Mutating a minibinder against a Deinococcus glycoside hydrolase

The target was a Deinococcus protein containing a glycoside hydrolase family 19 catalytic domain, and the starting design was a three-helix minibinder of 79 residues.

Target sequence: MITKTLIQALNPNLKQPDVTADKLQKAADQYGINTKLRVAHWLAQLTAESSLVPQEENLNYSAKRLCQVWPSRFPSMEAAQSCAMNPEALGNKVYGGRMGNTQPGDGYKYRGRGFIQLTGRNNYTHYGQKTGFDLVNNPDLLLQIGVSAQTAAAFWQDHNINVYADKNDIEGVTRAINGGLTGLQSRQAYFQKIMSLLS

Starting design: RRSRRERERDAELRELIAAILRNLRRDFREAAAEGHDEMVRKVFAFMDRVERNPRSPEETYRALARFQDEVDRFLDANQ

Predicted structure:
């Protein structure tokens, strides 16, 4: 169902389209994403989230960008200097003490990775247990296509998103993945494209 | 018709808006599991309003920056 041709239609610039299609199909089968409608909704969301490439959050910000993105936390160029061009310091400042990041260095260590930008020690622990990969001790495993695909499918199952997909409720699916409806138009466009290609 | 400087400023602001929205989503997609349901609803309702009711990039950025300050105070107070 998830073919190289389908994946390339969604992102023609994929570096490993065969591996990506294979790993996505295997994860879909393993976590019950096993109808045309379920697959179409899942792939539409992953395409909107990551362009079907496991992404690593870029925390290498200039002082100016820190002030622009977090004006309360970095109210001046001087306040930003300790984190400017310093991904480790920034990650630990903005994510430390949140999402289960209670150990020194956790904020940077558990920065966003993969198809769904999994973030925080709690999530790395939970989906490590659910998938069987030791993500807490090996967070960069989420940059591997197969581990990323299984984690994304496990997230989908854990959040019971098939209920919304089966009703063809793209708003419900989008809220479950995204928390809100940001980017809904692009997700709808991807969904329609996938449904057309699967028919 | 807009000048080159205005188009470049708008593009910069749209990228900043996208970055702030990603950060808010990341912070609050996880917070629902931690029992912050009212703040989670408020954050996502705000982000949905930003998308549904297009404003100039400048107005959108200012509103997001003010809202992010409120969010940061909430997160700091609940640690």
């Amino acid at each position: 169902m998830i073919t190289k041709t389908l994946i390339q239609a969604l992102n023609p610039n994929l570096k490993q389209p065969d591996v990506t299609a294979d790993k996505l199909q295997k994860a879909a089968d393993q976590y019950g994403i096993n109808t045309k409608l379920r697959v179409a909704h899942w792939l539409a969301q992953l395409t909107a989230e990551s362009s079907l490439v496991p992404q690593e959050e870029n925390l290498n910000y200039s002082a100016k960008r820190l002030c622009q993105v977090w004006p309360s936390r970095f109210p001046s160029m001087e306040a930003a200097q300790s984190c400017a061009m310093n991904p480790e310091a920034l990650g630990n400042k903005v994510y430390g003490g949140r999402m289960g990041n209670t150990q020194p260095g956790d904020g940077y260590k558990y920065r966003g990775r993969g198809f769904i930008q999994l973030t925080g020690r709690n999530n790395y622990t939970h989906y490590g247990q659910k998938t069987g990969f030791d993500l807490v001790n090996n967070p960069d495993l989420l940059l591997q296509i197969g581990v990323s695909a299984q984690t994304a499918a496990a997230f989908w199952q854990d959040h019971n998103i098939n209920v919304y997909a089966d009703k063809n409720d793209i708003e419900g699916v989008t809220r479950a993945i995204n928390g809100g409806l940001t980017g809904l138009q692009s997700r709808q466009a991807y969904f329609q494209k996938i449904m057309s290609l699967l028919s | 018709r807009r000048s080159r400087r205005e188009r470049e400023r708008d593009a910069e602001l749209r990228e900043l808006i996208a970055a702030i929205l990603r950060n808010l989503r990341r912070d609050f997609r996880e917070a629902a599991a931690e029992g912050h349901d009212e703040m989670v609803r408020k954050v996502f309702a705000f982000m949905d309003r930003v998308e549904r009711n297009p404003r100039s990039p400048e107005e959108t950025y200012r509103a997001l920056a003010r809202f992010q300050d409120e969010v940061d105070r909430f997160l700091d107070a609940n640690q």

Binder helix 1 ran from target Arg65 and Gln68 toward Glu49 and Ile177. Helix 2 lay against the target loop around Gly179, and helix 3 met Ser72, Arg73 and Arg98. All structures and binding changes here were computed by a prediction model, not measured. Each design was made from and compared with the best so far, called the reference.

Design 1 carried R29K and E30D. Binder Arg29 had hydrogen-bonded to the target backbone at Ile116, Gln117 and Ile177, while Glu30 rested on target Asn123. Predicted binding was unchanged. Lys29 kept only the Ile177 bond but leaned on Phe155, and Asp30 hydrogen-bonded to Asn123, perhaps making up the difference.

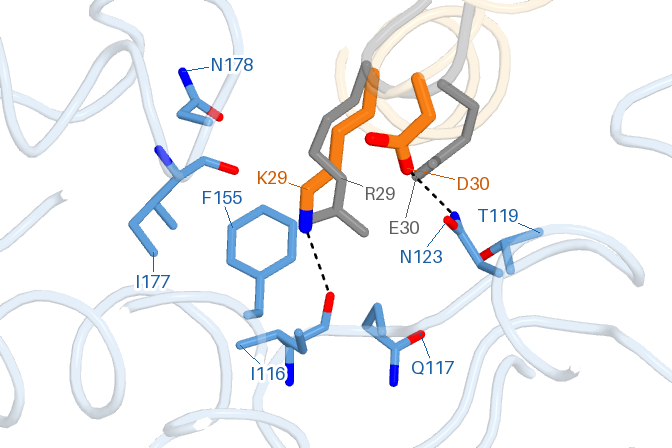
R29K and E30D near target Ile116, Asn123 and Ile177, with old side chains gray, new ones orange and target residues blue. Dashes in these pictures mark polar contacts in a single prediction; a bond that most other predictions lack is treated as absent in the text.

Design 2 paired E12Q with R26K. Glu12 had hydrogen-bonded to target Gln68, and Arg26 had touched Tyr95, Gln117 and Thr119 while forming a salt bridge with Glu57. Predicted affinity held level. Gln12 made no lasting contact, but Lys26 preserved the bridge and bonded to Tyr95, apparently an adequate substitute.

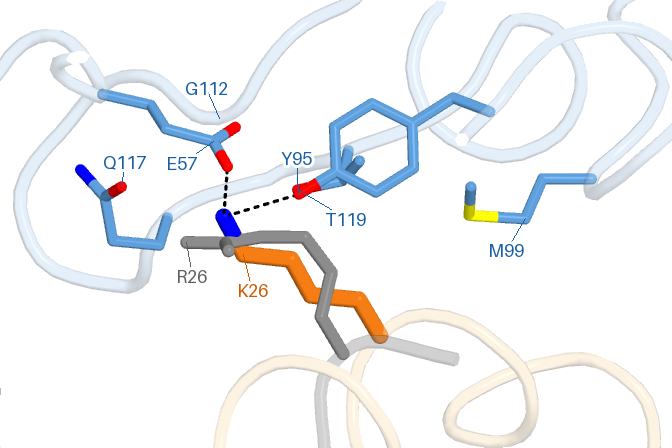
R26K beside target Glu57, Tyr95 and Thr119.

In design 3, A65F and L75P replaced an alanine that grazed target Pro71 and a leucine resting on target Arg98. Predicted affinity fell. Phe65 reached Pro71, but Pro75 lost Arg98, and the salt bridge from binder Asp72 to target Arg73 disappeared. Proline lacks the amide hydrogen a helix needs, so it may have disturbed helix 3.

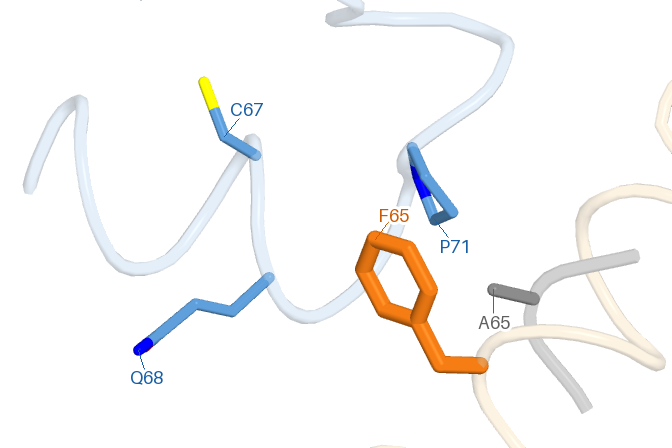
A65F beside target Gln68 and Pro71.

Design 4 introduced L16Q and Q68L. Leu16 had lain against target Gln68, while the binder's own Gln68 had touched Trp70 and bonded to the Val69 backbone. It scored below the reference. Gln16 still met the same partner, but Leu68 moved to Pro71, and binder Tyr61 lost its bond to the target backbone. Either the missing bonds or the more polar residue 16 could have been responsible.

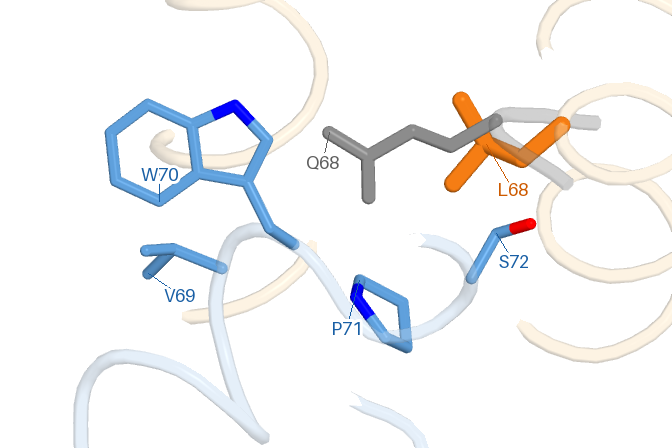
Q68L among target Val69, Trp70 and Pro71.

Design 5 combined R26M, at the arginine paired with target Glu57, and D69L, at an aspartate hydrogen-bonded to target Ser72. Predicted binding stayed about the same. Met26 lay along Tyr95, Gln117 and Thr119, and Leu69 against Ser72, suggesting that close packing could stand in for polar contacts here.

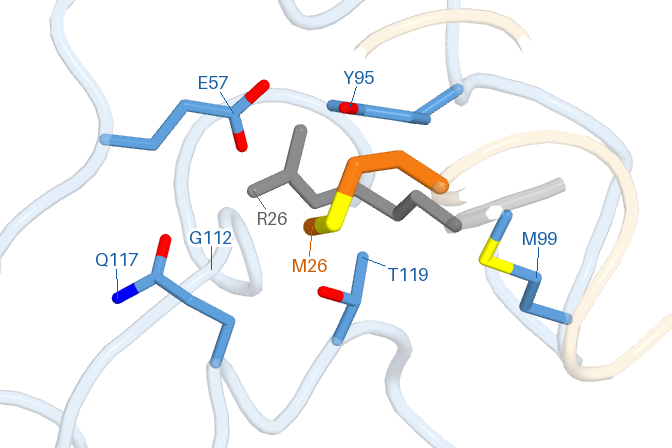
R26M near target Tyr95, Gln117 and Thr119.

Design 6 brought I20V and D76E. Ile20 had touched target Val69, and Asp76 had formed a salt bridge with target Arg73. Predicted affinity rose sharply, and both mutations entered the reference. Val20 had no steady contact, and the longer Glu76 kept the bridge. Binder Leu16 gained contact with target Arg65 and Phe28 with Asn178, while Arg22 no longer sat near the like-charged Arg65. Helix 1 may have settled more comfortably, though neither mutation was tested alone.

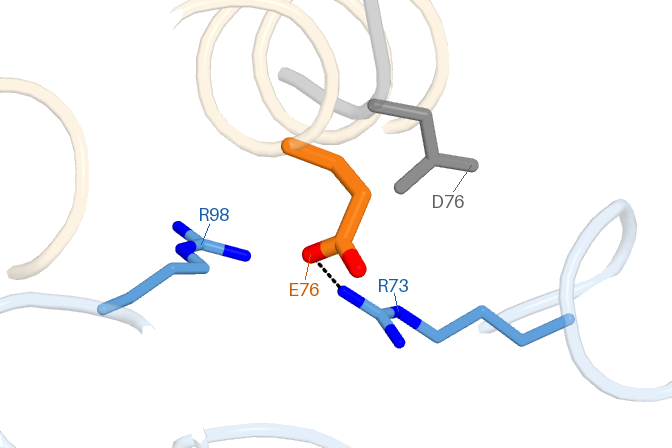
D76E with target Arg73 and Arg98.

Design 7 made L16G and N23I, where Leu16 had covered target Arg65 and Gln68 and Asn23 had touched Trp70. It scored far below the reference. Ile23 nestled among target Leu59, Trp70, Val94 and Tyr95, but Gly16 hardly reached the target, and the binder shifted and lost several hydrogen bonds. Glycine may have both removed a support and loosened the helix.

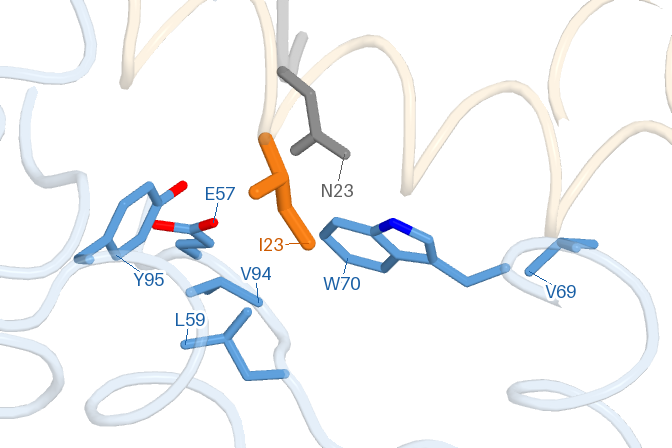
N23I among target Leu59, Trp70, Val94 and Tyr95.

Design 8 tried R25H and F44L. Arg25 had paired with target Glu49 and bonded to Asn178, and Phe44 had rested on Arg175 and Gly179. Predicted binding was essentially unchanged. His25 gave up the salt bridge but lay against Asn178 and Thr182, and Leu44 kept both partners. Neither that bridge nor the phenyl ring seemed essential.

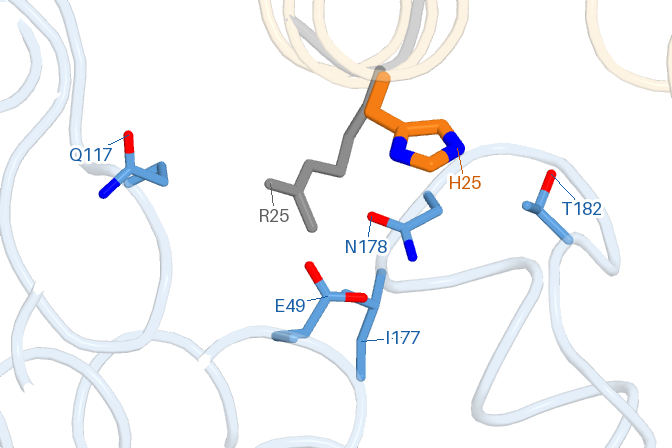
R25H near target Glu49, Asn178 and Thr182.

In design 9, E15A and L16T altered a glutamate paired with target Arg65 and the leucine lying on Arg65 and Gln68. Predicted binding was reduced. Ala15 scarcely reached Arg65, and although Thr16 hydrogen-bonded to it, the binder moved and its Phe28 left target Asn178 and Gly179. The salt bridge and leucine may together have held helix 1 in place.

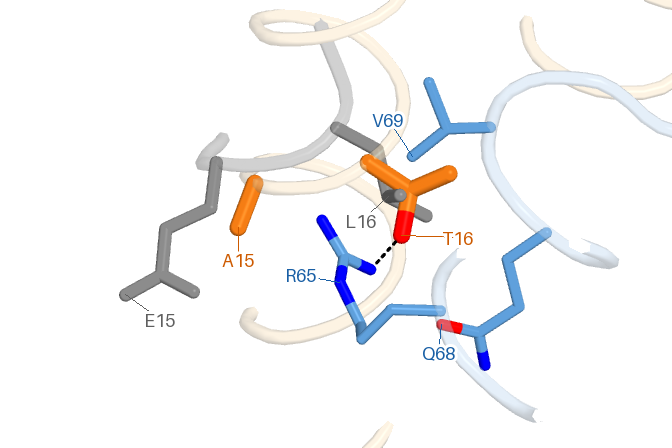
E15A and L16T facing target Arg65 and Gln68.

Design 10 joined R29Y with L75N. Arg29 had touched target Phe155 and bonded to the Ile116 and Ile177 backbone, and Leu75 had leaned on Arg98. Predicted affinity fell steeply. Tyr29 bonded to the Ala176 and Ile177 backbone instead, Asn75 lost contact, and binder Arg25 and Phe28 lost interactions with Asn178. The rigid ring may have fitted poorly, though losing leucine could also have mattered.

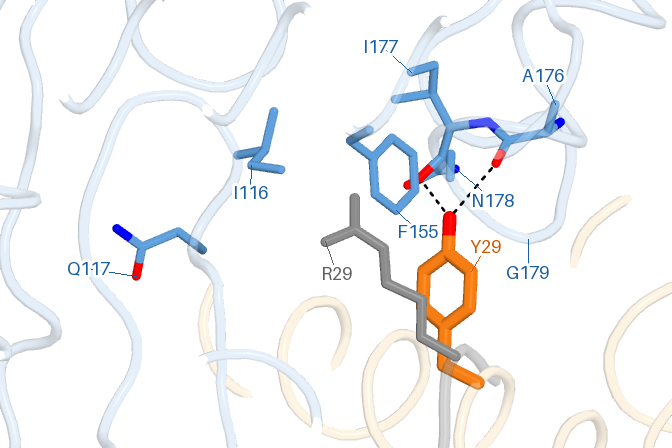
R29Y near target Ile116, Ala176 and Ile177.

Design 11 carried V43N and Q79W, at residues touching target Gly179 and Arg98, respectively. It scored level with the reference. Asn43 bonded to the Gly179 backbone, and Trp79 spread over the target loop from Gly97 to Thr102. Extra contact at a possibly mobile chain end seemed to add little.

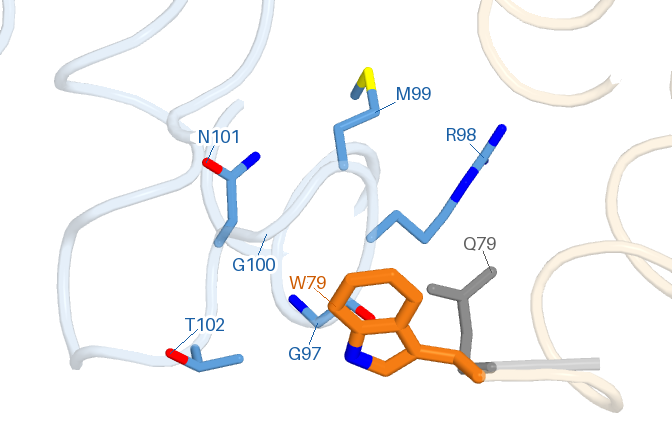
Q79W along target Gly97, Arg98 and Met99.

Design 12 combined F44Q and A65T. Phe44 had lain on target Arg175 and Gly179, while Ala65 had no steady contact. Predicted binding was improved, and this became the reference. Gln44 hydrogen-bonded to the Arg175 backbone, Thr65 touched target Pro71, and binder Arg29 gained a salt bridge with Glu49. An amide plausibly suited the exposed backbone, but the gain belonged to the pair.

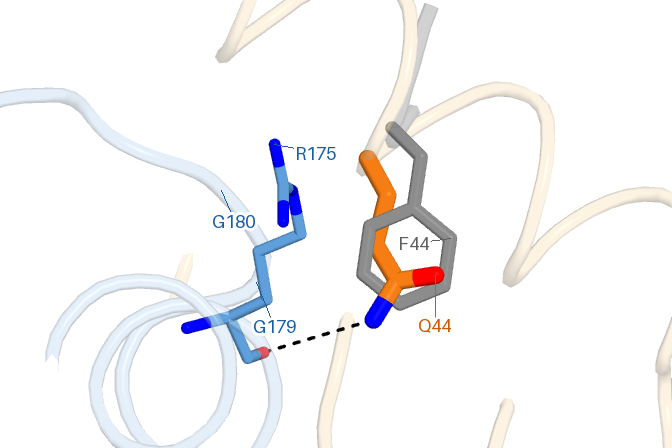
F44Q beside target Arg175 and Gly179.

Design 13 made E12A and A19G. Glu12 had paired with target Lys64 and bonded to Gln68, and Ala19 had touched Val69. Predicted affinity dropped. Ala12 lost contact, Gly19 only brushed the surface, and binder Leu16 left target Arg65. Since E12Q had been tolerated without a steady contact, the helix-weakening glycine was a suspect, although the Lys64 bridge may also have counted.

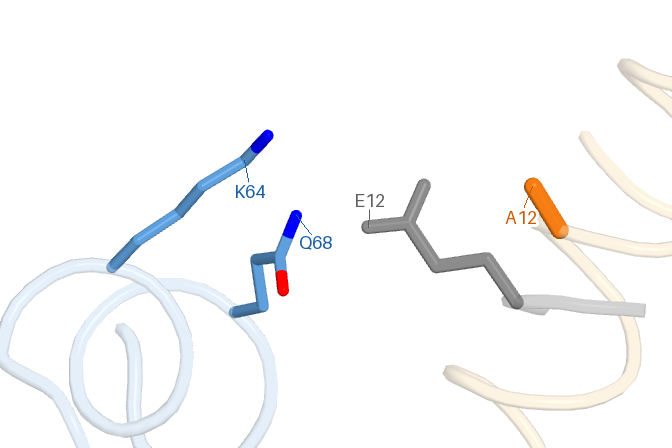
E12A near target Lys64 and Gln68.

Design 14 introduced E34A and M47L. Glu34 had grazed target Met99, and Met47 had covered Gly179, Gly180 and Thr182. Predicted binding was about the same. Ala34 had no steady contact, while Leu47 covered the same patch, probably because the two hydrophobic side chains are similar in size.

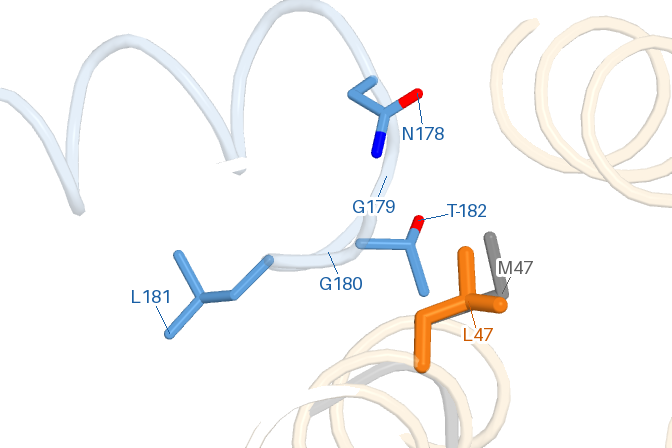
M47L against target Gly179, Gly180 and Thr182.

Design 15 paired L21H with Q44S. Leu21 had touched target Thr182, and Gln44 had bonded to the Arg175 backbone. Predicted affinity again held steady. His21 added a hydrogen bond to Thr182 and Ser44 bonded to the Gly179 backbone, perhaps offsetting contacts lost by binder Arg25.

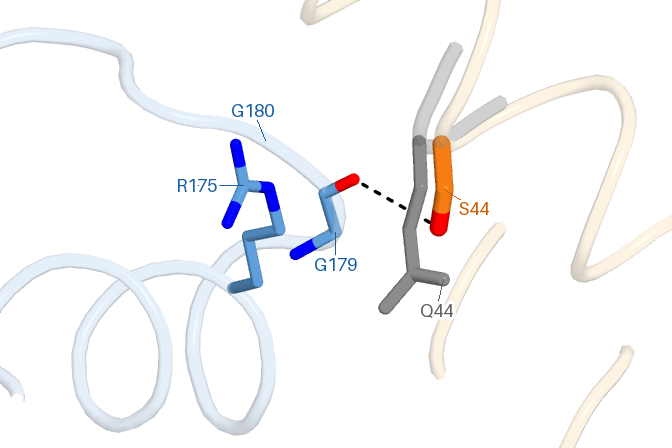
Q44S near target Arg175 and Gly179.

The best overall was design 12, carrying I20V, F44Q, A65T and D76E. It scored far above the start, with a confidently predicted interface.

Final design: RRSRRERERDAELRELIAAVLRNLRRDFREAAAEGHDEMVRKVQAFMDRVERNPRSPEETYRALTRFQDEVDRFLEANQ

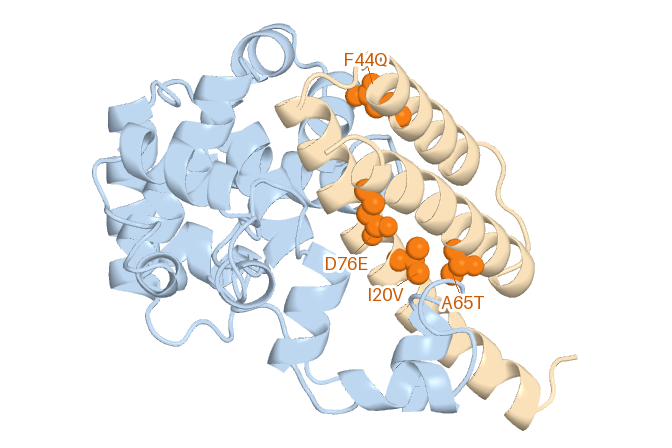
The final complex, with the target pale blue, the binder pale orange and side chains differing from the start as orange spheres.

Because mutations came in pairs, the lessons for single positions remained inferences. On binder helix 1, the predictions favored Glu15 and Leu16 against target Arg65, Ala19 on Val69, and a long, basic residue at 29 reaching the Ile177 backbone. Position 26 accepted arginine, lysine or methionine along target Tyr95 and Thr119. Val20 with Glu76 gave the largest predicted gain.

On helix 2, they favored a hydrophobic residue at 47 over the target's Gly179 loop. Position 44 was permissive, with glutamine alongside Thr65 doing well and serine tolerated. On helix 3, they favored Gln68 bonding to the target's Val69 backbone, and Leu75 with acidic residues at 72 and 76 facing target Arg73 and Arg98. The changes to avoid were those seen in designs with reduced predicted binding, chiefly replacing Leu16 or Leu75, tyrosine at 29, and glycine or proline within the helices.